Mutational analysis of a minibinder against a DUF7868 domain-containing protein

A loop tyrosine stood out at the site studied here, on a DUF7868 domain-containing protein from Cytophagales. Beside it ran strands presenting hydrophobic side chains and accessible backbone groups.

Target sequence: MDLPQNAEQLGVSAEQLPVVGAGLRTSVRLTPAGRRYLAAAAGHAAPAQLYLTLENVHGTRDATVLNVYLVFSEAGEAGGERQLPAGSAALYGLRRASNPQGSNRAGLTLTFDITPLLAELRASPGLQNDGIRVSIIPDRPLPATSDIVIGRVSIFRML

Starting sequence of the 65-residue minibinder: DDDDDAEFERRFEERVREKAEAAGLDVDAILRLVARMSDTERNNFNINFRSLRPHWRERLRRLAA

Structure prediction before any mutation:
């Protein structure tokens, strides 16, 4: 766990998530603290920075770019989706960080400032049951033999 | 694989130059700072520098001074 001091974890995903093909979908399940924070009315919470983290990313495919989105259900019959970008990571140095013989073999931990998305998160009806849905999409489809794995996806706020 | 690493490094440096120029920062100082960063730090710099978060800008000013 690599939370900075003065941070509060709001949610975590399943662990060891492979990124293959067109990408990865996962859900960041909220803690009770996360549910309370996201349910709070605007203006009642202290200003905070909100972050999404891809923890302990391992693999051997340097130069892969991962595009990260928060996924929201649209109201309506078709079950349409709206995706809002959280950011992109180019996985610089992934092989070096994944080397079991290296000085740092924890992989990459990639942190995205998603504070601008807080209003949408609070307005999303899906937060009550399913957590926050995250889509991680490579620039180019990855082969089924891709060895990129995300240790987990988490969301935290700075206090 | 070696060719991919070199291409990634060129694109990363180009991106850092563009962002530093757009922010009015000393490009050479920023590149020297980035050269000392860990791989995780470089990725987080690239992800978040565009937003110009106050914490990142203040850290860069101190380290580049």
């Amino acid at each position: 766990m690599d939370l900075p001091q003065n941070a509060e974890q709001l949610g975590v995903s399943a662990e060891q998530l492979p990124v293959v093909g067109a990408g990865l979908r996962t859900s960041v399940r909220l803690t009770p603290a996360g549910r309370r924070y996201l349910a709070a009315a605007a203006g009642h919470a202290a200003p905070a920075q909100l972050y999404l983290t891809l923890e302990n990313v391992h693999g051997t495919r340097d130069a892969t770019v991962l595009n990260v989105y928060l996924v929201f259900s649209e109201a309506g019959e078709a079950g349409g989706e709206r995706q809002l970008p959280a950011g992109s990571a180019a996985l610089y140095g992934l092989r070096r960080a994944s080397n079991p013989q290296g000085s740092n073999r924890a992989g990459l931990t990639l942190t995205f400032d998603i504070t601008p998305l807080l209003a949408e998160l609070r307005a999303s009806p899906g937060l009550q049951n399913d957590g926050i849905r995250v889509s991680i999409i490579p620039d180019r489809p990855l082969p089924a033999t891709s060895d990129i794995v995300i240790g987990r996806v988490s969301i935290f706020r700075m206090l | 694989d070696d060719d991919d690493d070199a291409e990634f490094e060129r694109r990363f440096e180009e991106r850092v130059r563009e962002k530093a120029e757009a922010a009015g920062l000393d490009v050479d100082a920023i590149l020297r700072l980035v050269a000392r960063m860990s791989d995780t730090e470089r990725n987080n710099f690239n992800i978040n520098f565009r937003s110009l978060r106050p914490h990142w800008r203040e850290r860069l000013r101190r380290l580049a001074a």

All structures and outcomes were computed, with no affinity measurement behind them. Each mutant was made from the best design so far, called the parent, and compared with it.

(1) The first mutant combined A22E, N46L and S51R. Binder Ala22, in helix 1, and Ser51, in helix 3, had no lasting target contact, while Asn46, also in helix 3, grazed target Ala90. Taking on these mutations brought a large predicted improvement in binding, and the mutant became the parent. Leu46 lay against target Tyr92, Arg51 formed a salt bridge with target Asp113, and binder Asp4 gained one with target Arg95. Covering the aromatic ring and pairing charges plausibly helped, although no mutation was isolated.

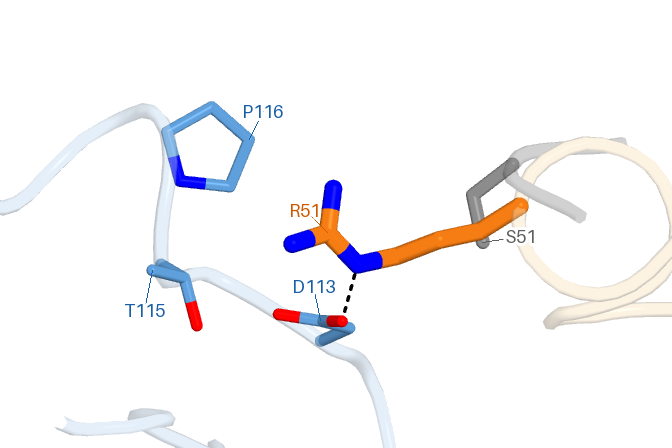
S51R near target Asp113, Thr115 and Pro116, with the old side chain gray, the new one orange and target residues blue. Dashes in these pictures mark polar contacts in a single prediction; the text counts only contacts that most of the models share.

(2) R51Y replaced the arginine paired with target Asp113. Binding was expected to be weaker than that of the parent, which was kept. Tyr51 rested on target Pro116, while binder Arg53 took up a salt bridge to Asp113 and binder Asn44 settled against target Thr111. These contacts apparently did not make up for the loss of Arg51.

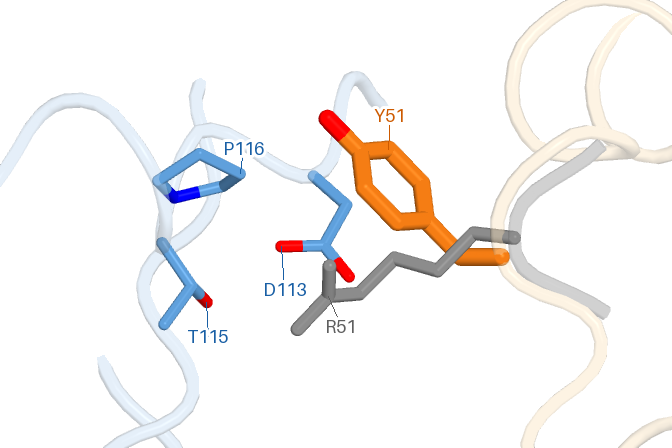
R51Y beside target Asp113, Thr115 and Pro116.

(3) T40S, I47P, R51A and H55Y all lay in helix 3. Thr40 had hydrogen-bonded to the backbone of target Thr109, Ile47 had nestled against target Ala89, Leu110 and Phe112, and Arg51 had paired with target Asp113; His55 had no regular partner. The mutant was predicted to bind far less strongly and was discarded. It could not be placed reliably on the target. Proline may have distorted the helix, and alanine could not preserve the salt bridge.

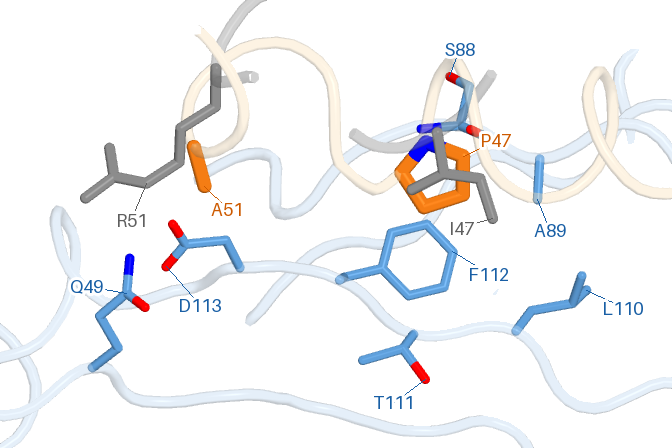
I47P and R51A with target Ala89, Leu110, Phe112 and Asp113.

(4) N43D altered a helix 3 asparagine that hydrogen-bonded to the backbone of target Leu91 and Tyr92 and sat against both, as well as target Leu110. The prediction placed it above the parent, which it replaced. Asp43 kept the same contacts, while binder Asp4 lost its salt bridge and binder Phe8 left target Tyr92. A carboxylate may accept backbone hydrogen bonds more strongly than an amide, but the contacts alone did not explain the gain.

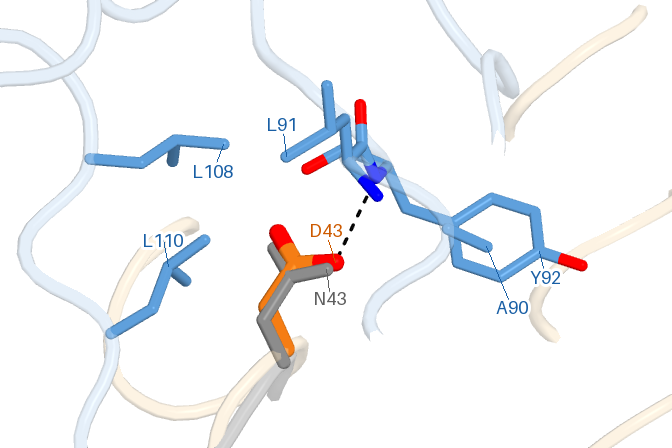
N43D among target Leu91, Tyr92 and Leu110.

(5) D1L, F8L, R42H and R51Y came together. The binder's terminal Asp1 had engaged target Arg95, and Phe8, in helix 1, had leaned on target Asp62 and Ala63. Arg42 lay near the like-charged target Arg96, and Arg51 bridged to target Asp113. Modeling suggested a large loss of affinity, and the parent stood. No dependable complex emerged. R51Y had been unfavorable alone and probably contributed, but the other mutations' shares were unknown.

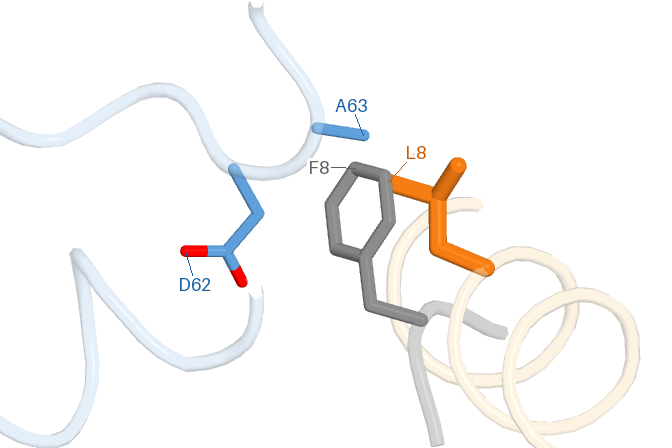
F8L, overlaid on the parent's pose, near target Asp62 and Ala63.

(6) M37F changed a methionine in the loop before helix 3 that had no persistent target contact. Swapped into the parent, it severely impaired predicted binding and was dropped. The binder's position became uncertain, which no direct contact explained. The rigid ring may have disturbed the binder's own packing at the start of helix 3.

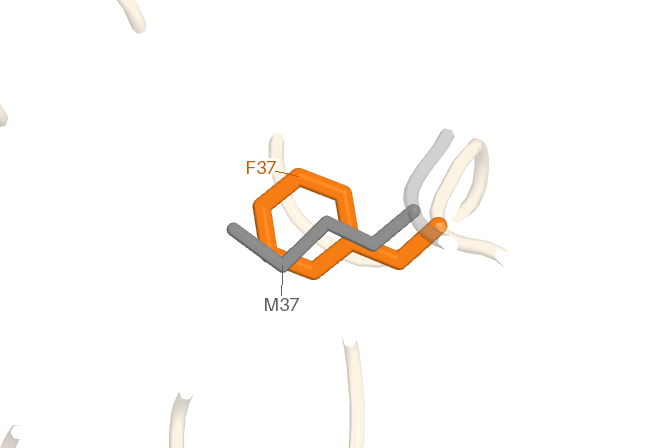
M37F overlaid on the parent's pose, with no target residue near enough to draw.

(7) This mutant carried F8I, T40D, D43N and L52Q. Phe8 had touched target Asp62 and Ala63, Thr40 had bonded to the backbone of target Thr109, and Asp43 to that of target Leu91 and Tyr92; Leu52, in helix 3, had no stable contact. The computed result was an improvement in binding, and all four mutations were carried forward. Ile8 met target Asp62 and Tyr92, Asp40 kept the backbone bond and also reached target Leu108, Asn43 preserved the aspartate's contacts, and Gln52 stayed free. Binder Asn48 gained a backbone bond to target Asp113, while binder Asn44 lost one to target Thr109 but packed against Thr111. Since D43N reversed a favorable mutation, the gain probably arose among the other three.

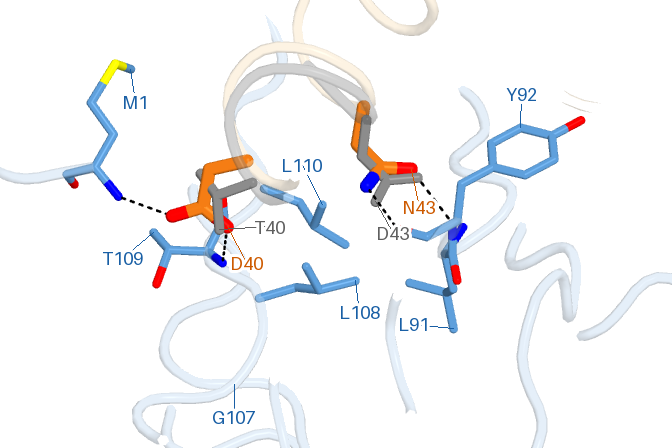
D43N and T40D with target Leu91, Tyr92, Leu108 and Thr109.

(8) I8T, N44D and I47E changed the residues lying, respectively, against target Asp62 and Tyr92, against target Thr111, and on the target's Ala89, Leu110 and Phe112 patch. Binding was expected to be far weaker than the parent's, and the mutant was set aside. No convincing bound arrangement was found. Burying glutamate on a hydrophobic patch was a likely cost, though it could not be separated from the others.

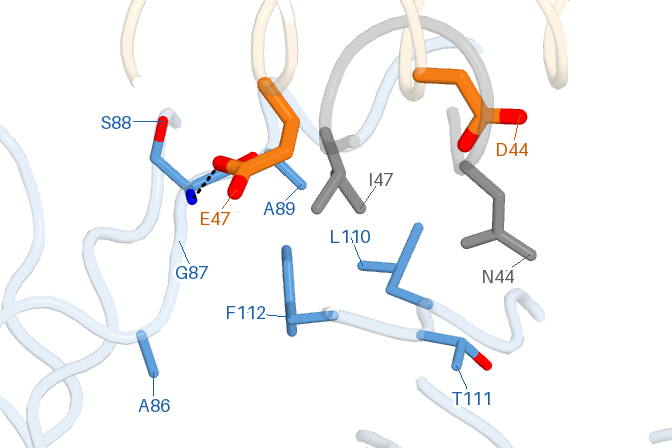
I47E and N44D near target Ala89, Leu110, Thr111 and Phe112.

(9) D3R, I8K, N43I and N44S were combined. Asp3, in the binder's opening loop, had no fixed partner, and Ile8 had touched target Asp62 and Tyr92. Asn43 had bonded to the target backbone at Leu91 and Tyr92, and Asn44 at Thr111. The mutant was predicted to bind far less strongly, so the parent remained. Its placement was unresolved. An isoleucine side chain cannot hydrogen-bond, so the target's loop backbone may have been left unsatisfied.

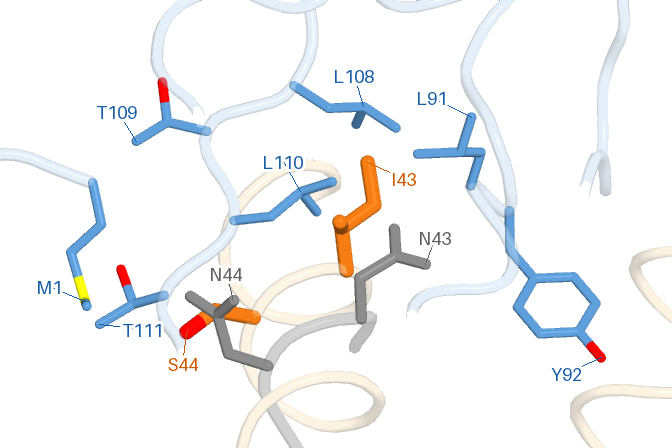
N43I and N44S, overlaid on the parent's pose, with target Leu91, Tyr92 and Thr111.

(10) E9V, N43L and R51Q replaced a helix 1 glutamate that brushed target Arg96, the asparagine at target Leu91 and Tyr92, and the arginine against target Asp113 and Pro116. The calculation put the mutant far below the parent, and it was not kept. Its orientation on the target was unreliable. Leucine resembles asparagine in size but lacks polar groups, and glutamine lacks arginine's charge; either loss could have mattered.

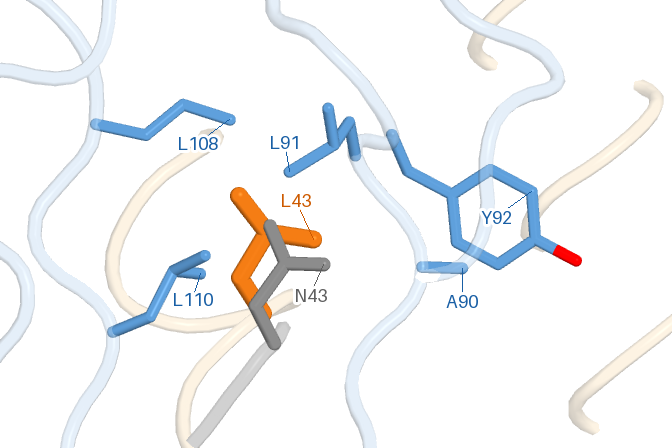
N43L beside target Leu91, Tyr92 and Leu110.

(11) R15H, D40F, N43H and L46R were introduced together. Arg15, in helix 1, had skimmed target Tyr92, Asn43 had bonded to that tyrosine's backbone, and Leu46 had packed against it. Asp40 had adjoined target Leu108 and Thr109. Modeling suggested that the binder lost much of its affinity, and the parent was retained. No trustworthy interface was obtained. Rings at binder positions 40 and 43 may have crowded the target backbone, while Arg46 put a charge at a nonpolar contact.

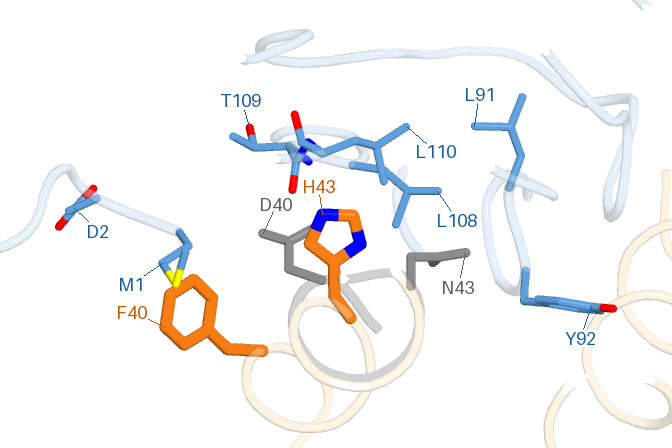
D40F and N43H, overlaid on the parent's pose, near target Leu91, Tyr92, Leu108 and Thr109.

(12) D3S, N44H and L46V altered the unengaged Asp3, the asparagine bonded to target Thr111, and the leucine on target Tyr92. Introduced into the parent, they greatly impaired computed binding and were rejected. The complex was poorly defined. Histidine may have fitted badly against the strand, or valine may have been too short to reach the tyrosine.

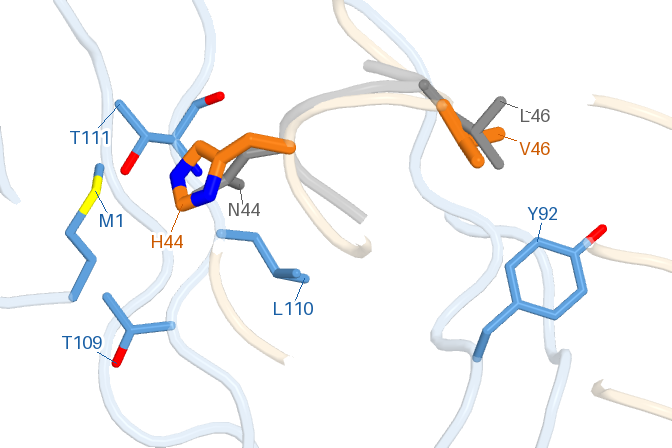
N44H and L46V, overlaid on the parent's pose, with target Tyr92 and Thr111.

(13) R42K, N48A and R51Q lay along helix 3. Arg42 had been near target Arg96, Asn48 had bonded to the backbone of target Thr111 and Asp113, and Arg51 had paired with that aspartate. The predicted result was a large loss of binding, leaving the parent in place. Lys42 still faced a like charge, and Ala48 made no lasting contact. Gln51 bonded to the backbone of target Ala86 and Asp113 but formed no salt bridge. The changes at 48 and 51 seemed the likeliest causes, though neither was tested alone.

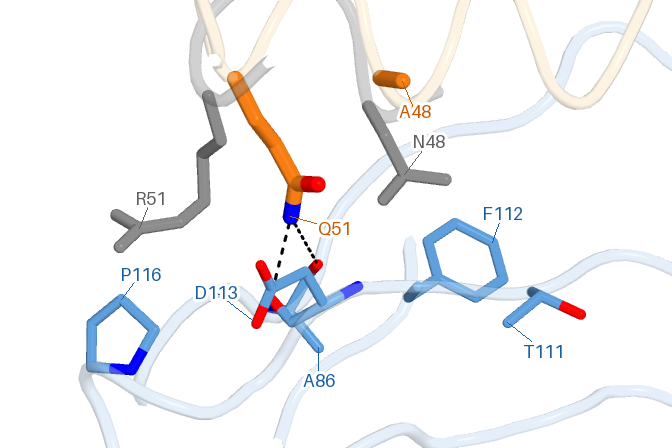
R51Q and N48A with target Ala86, Thr111 and Asp113.

(14) D3E lengthened an acidic loop residue that had no consistent target contact. Binding was expected to be about on par with that of the parent, which was kept. Glu3 only just reached target Arg95, probably too fleetingly to matter.

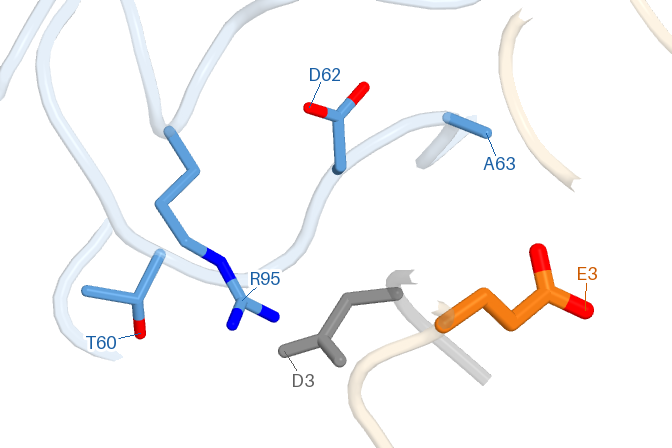
D3E near target Asp62 and Arg95.

(15) R53A removed a helix 3 arginine with no sustained target contact in the parent. The mutant was predicted to bind about as strongly and was not adopted. Ala53 likewise stayed off the target, although binder Asn43 lost its bond to the backbone of target Leu91. The arginine appeared dispensable in this background.

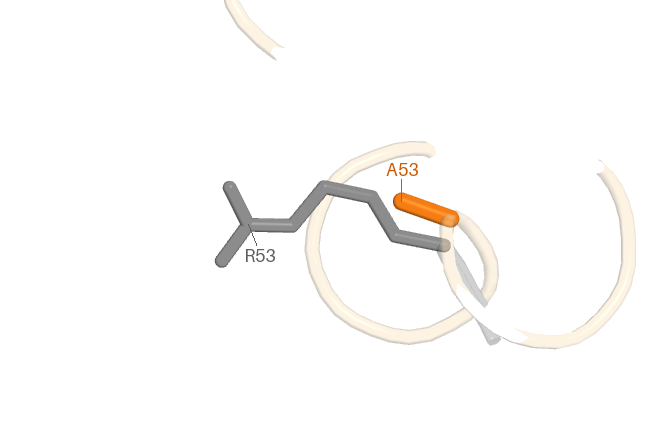
R53A, with no target residue close enough to be shown.

(16) F12Y, D40L, I47V and R51P were combined. Phe12, in helix 1, had rested on target Tyr92, Asp40 on target Leu108 and Thr109, Ile47 on the hydrophobic patch, and Arg51 on target Asp113 and Pro116. The prediction placed the mutant far below the parent, and it was discarded. No credible binding mode was found. Proline removed the positive charge and may have disrupted the helix, so the subtler I47V could not be judged.

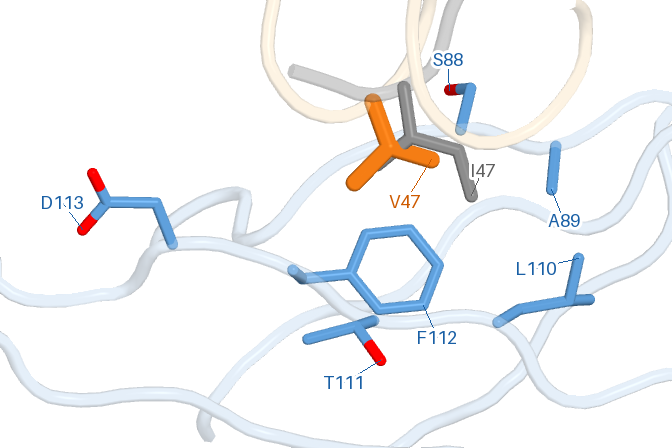
I47V against target Ala89, Leu110 and Phe112.

The best design was therefore mutant 7, which differed from the start by F8I, A22E, T40D, N46L, S51R and L52Q. It was predicted to bind far better than the starting design, with a confidently modeled interface.

Final sequence: DDDDDAEIERRFEERVREKAEEAGLDVDAILRLVARMSDDERNNFLINFRRQRPHWRERLRRLAA

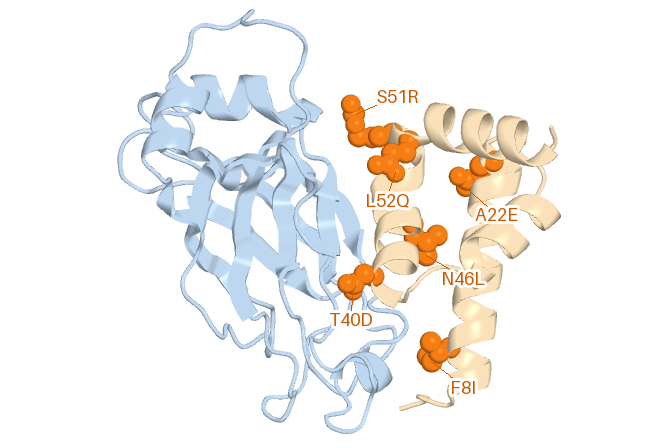
The final complex, with the target pale blue, the binder pale orange and side chains that differ from the start as orange spheres.

The predictions favored an interface carried by binder helix 3, with compact polar side chains reaching the target backbone: Asp40 at Thr109, Asn43 at Leu91 and Tyr92, Asn44 at Thr111, and Asn48 at Thr111 and Asp113. Aspartate also suited binder position 43, and did better than asparagine in the only direct comparison. Nonpolar residues were favored alongside these, with Ile47 on target Ala89, Leu110 and Phe112, and Ile8, Phe12 and Leu46 around target Tyr92. Arginine was preferred at binder position 51, opposite target Asp113.

The predictions disfavored tyrosine at binder position 51 and phenylalanine at 37, each tested alone. On the weaker evidence of combined mutations, they also argued against proline in helix 3, a charge at 47, and hydrophobic or bulky replacements for the residues that hydrogen-bonded to the target backbone.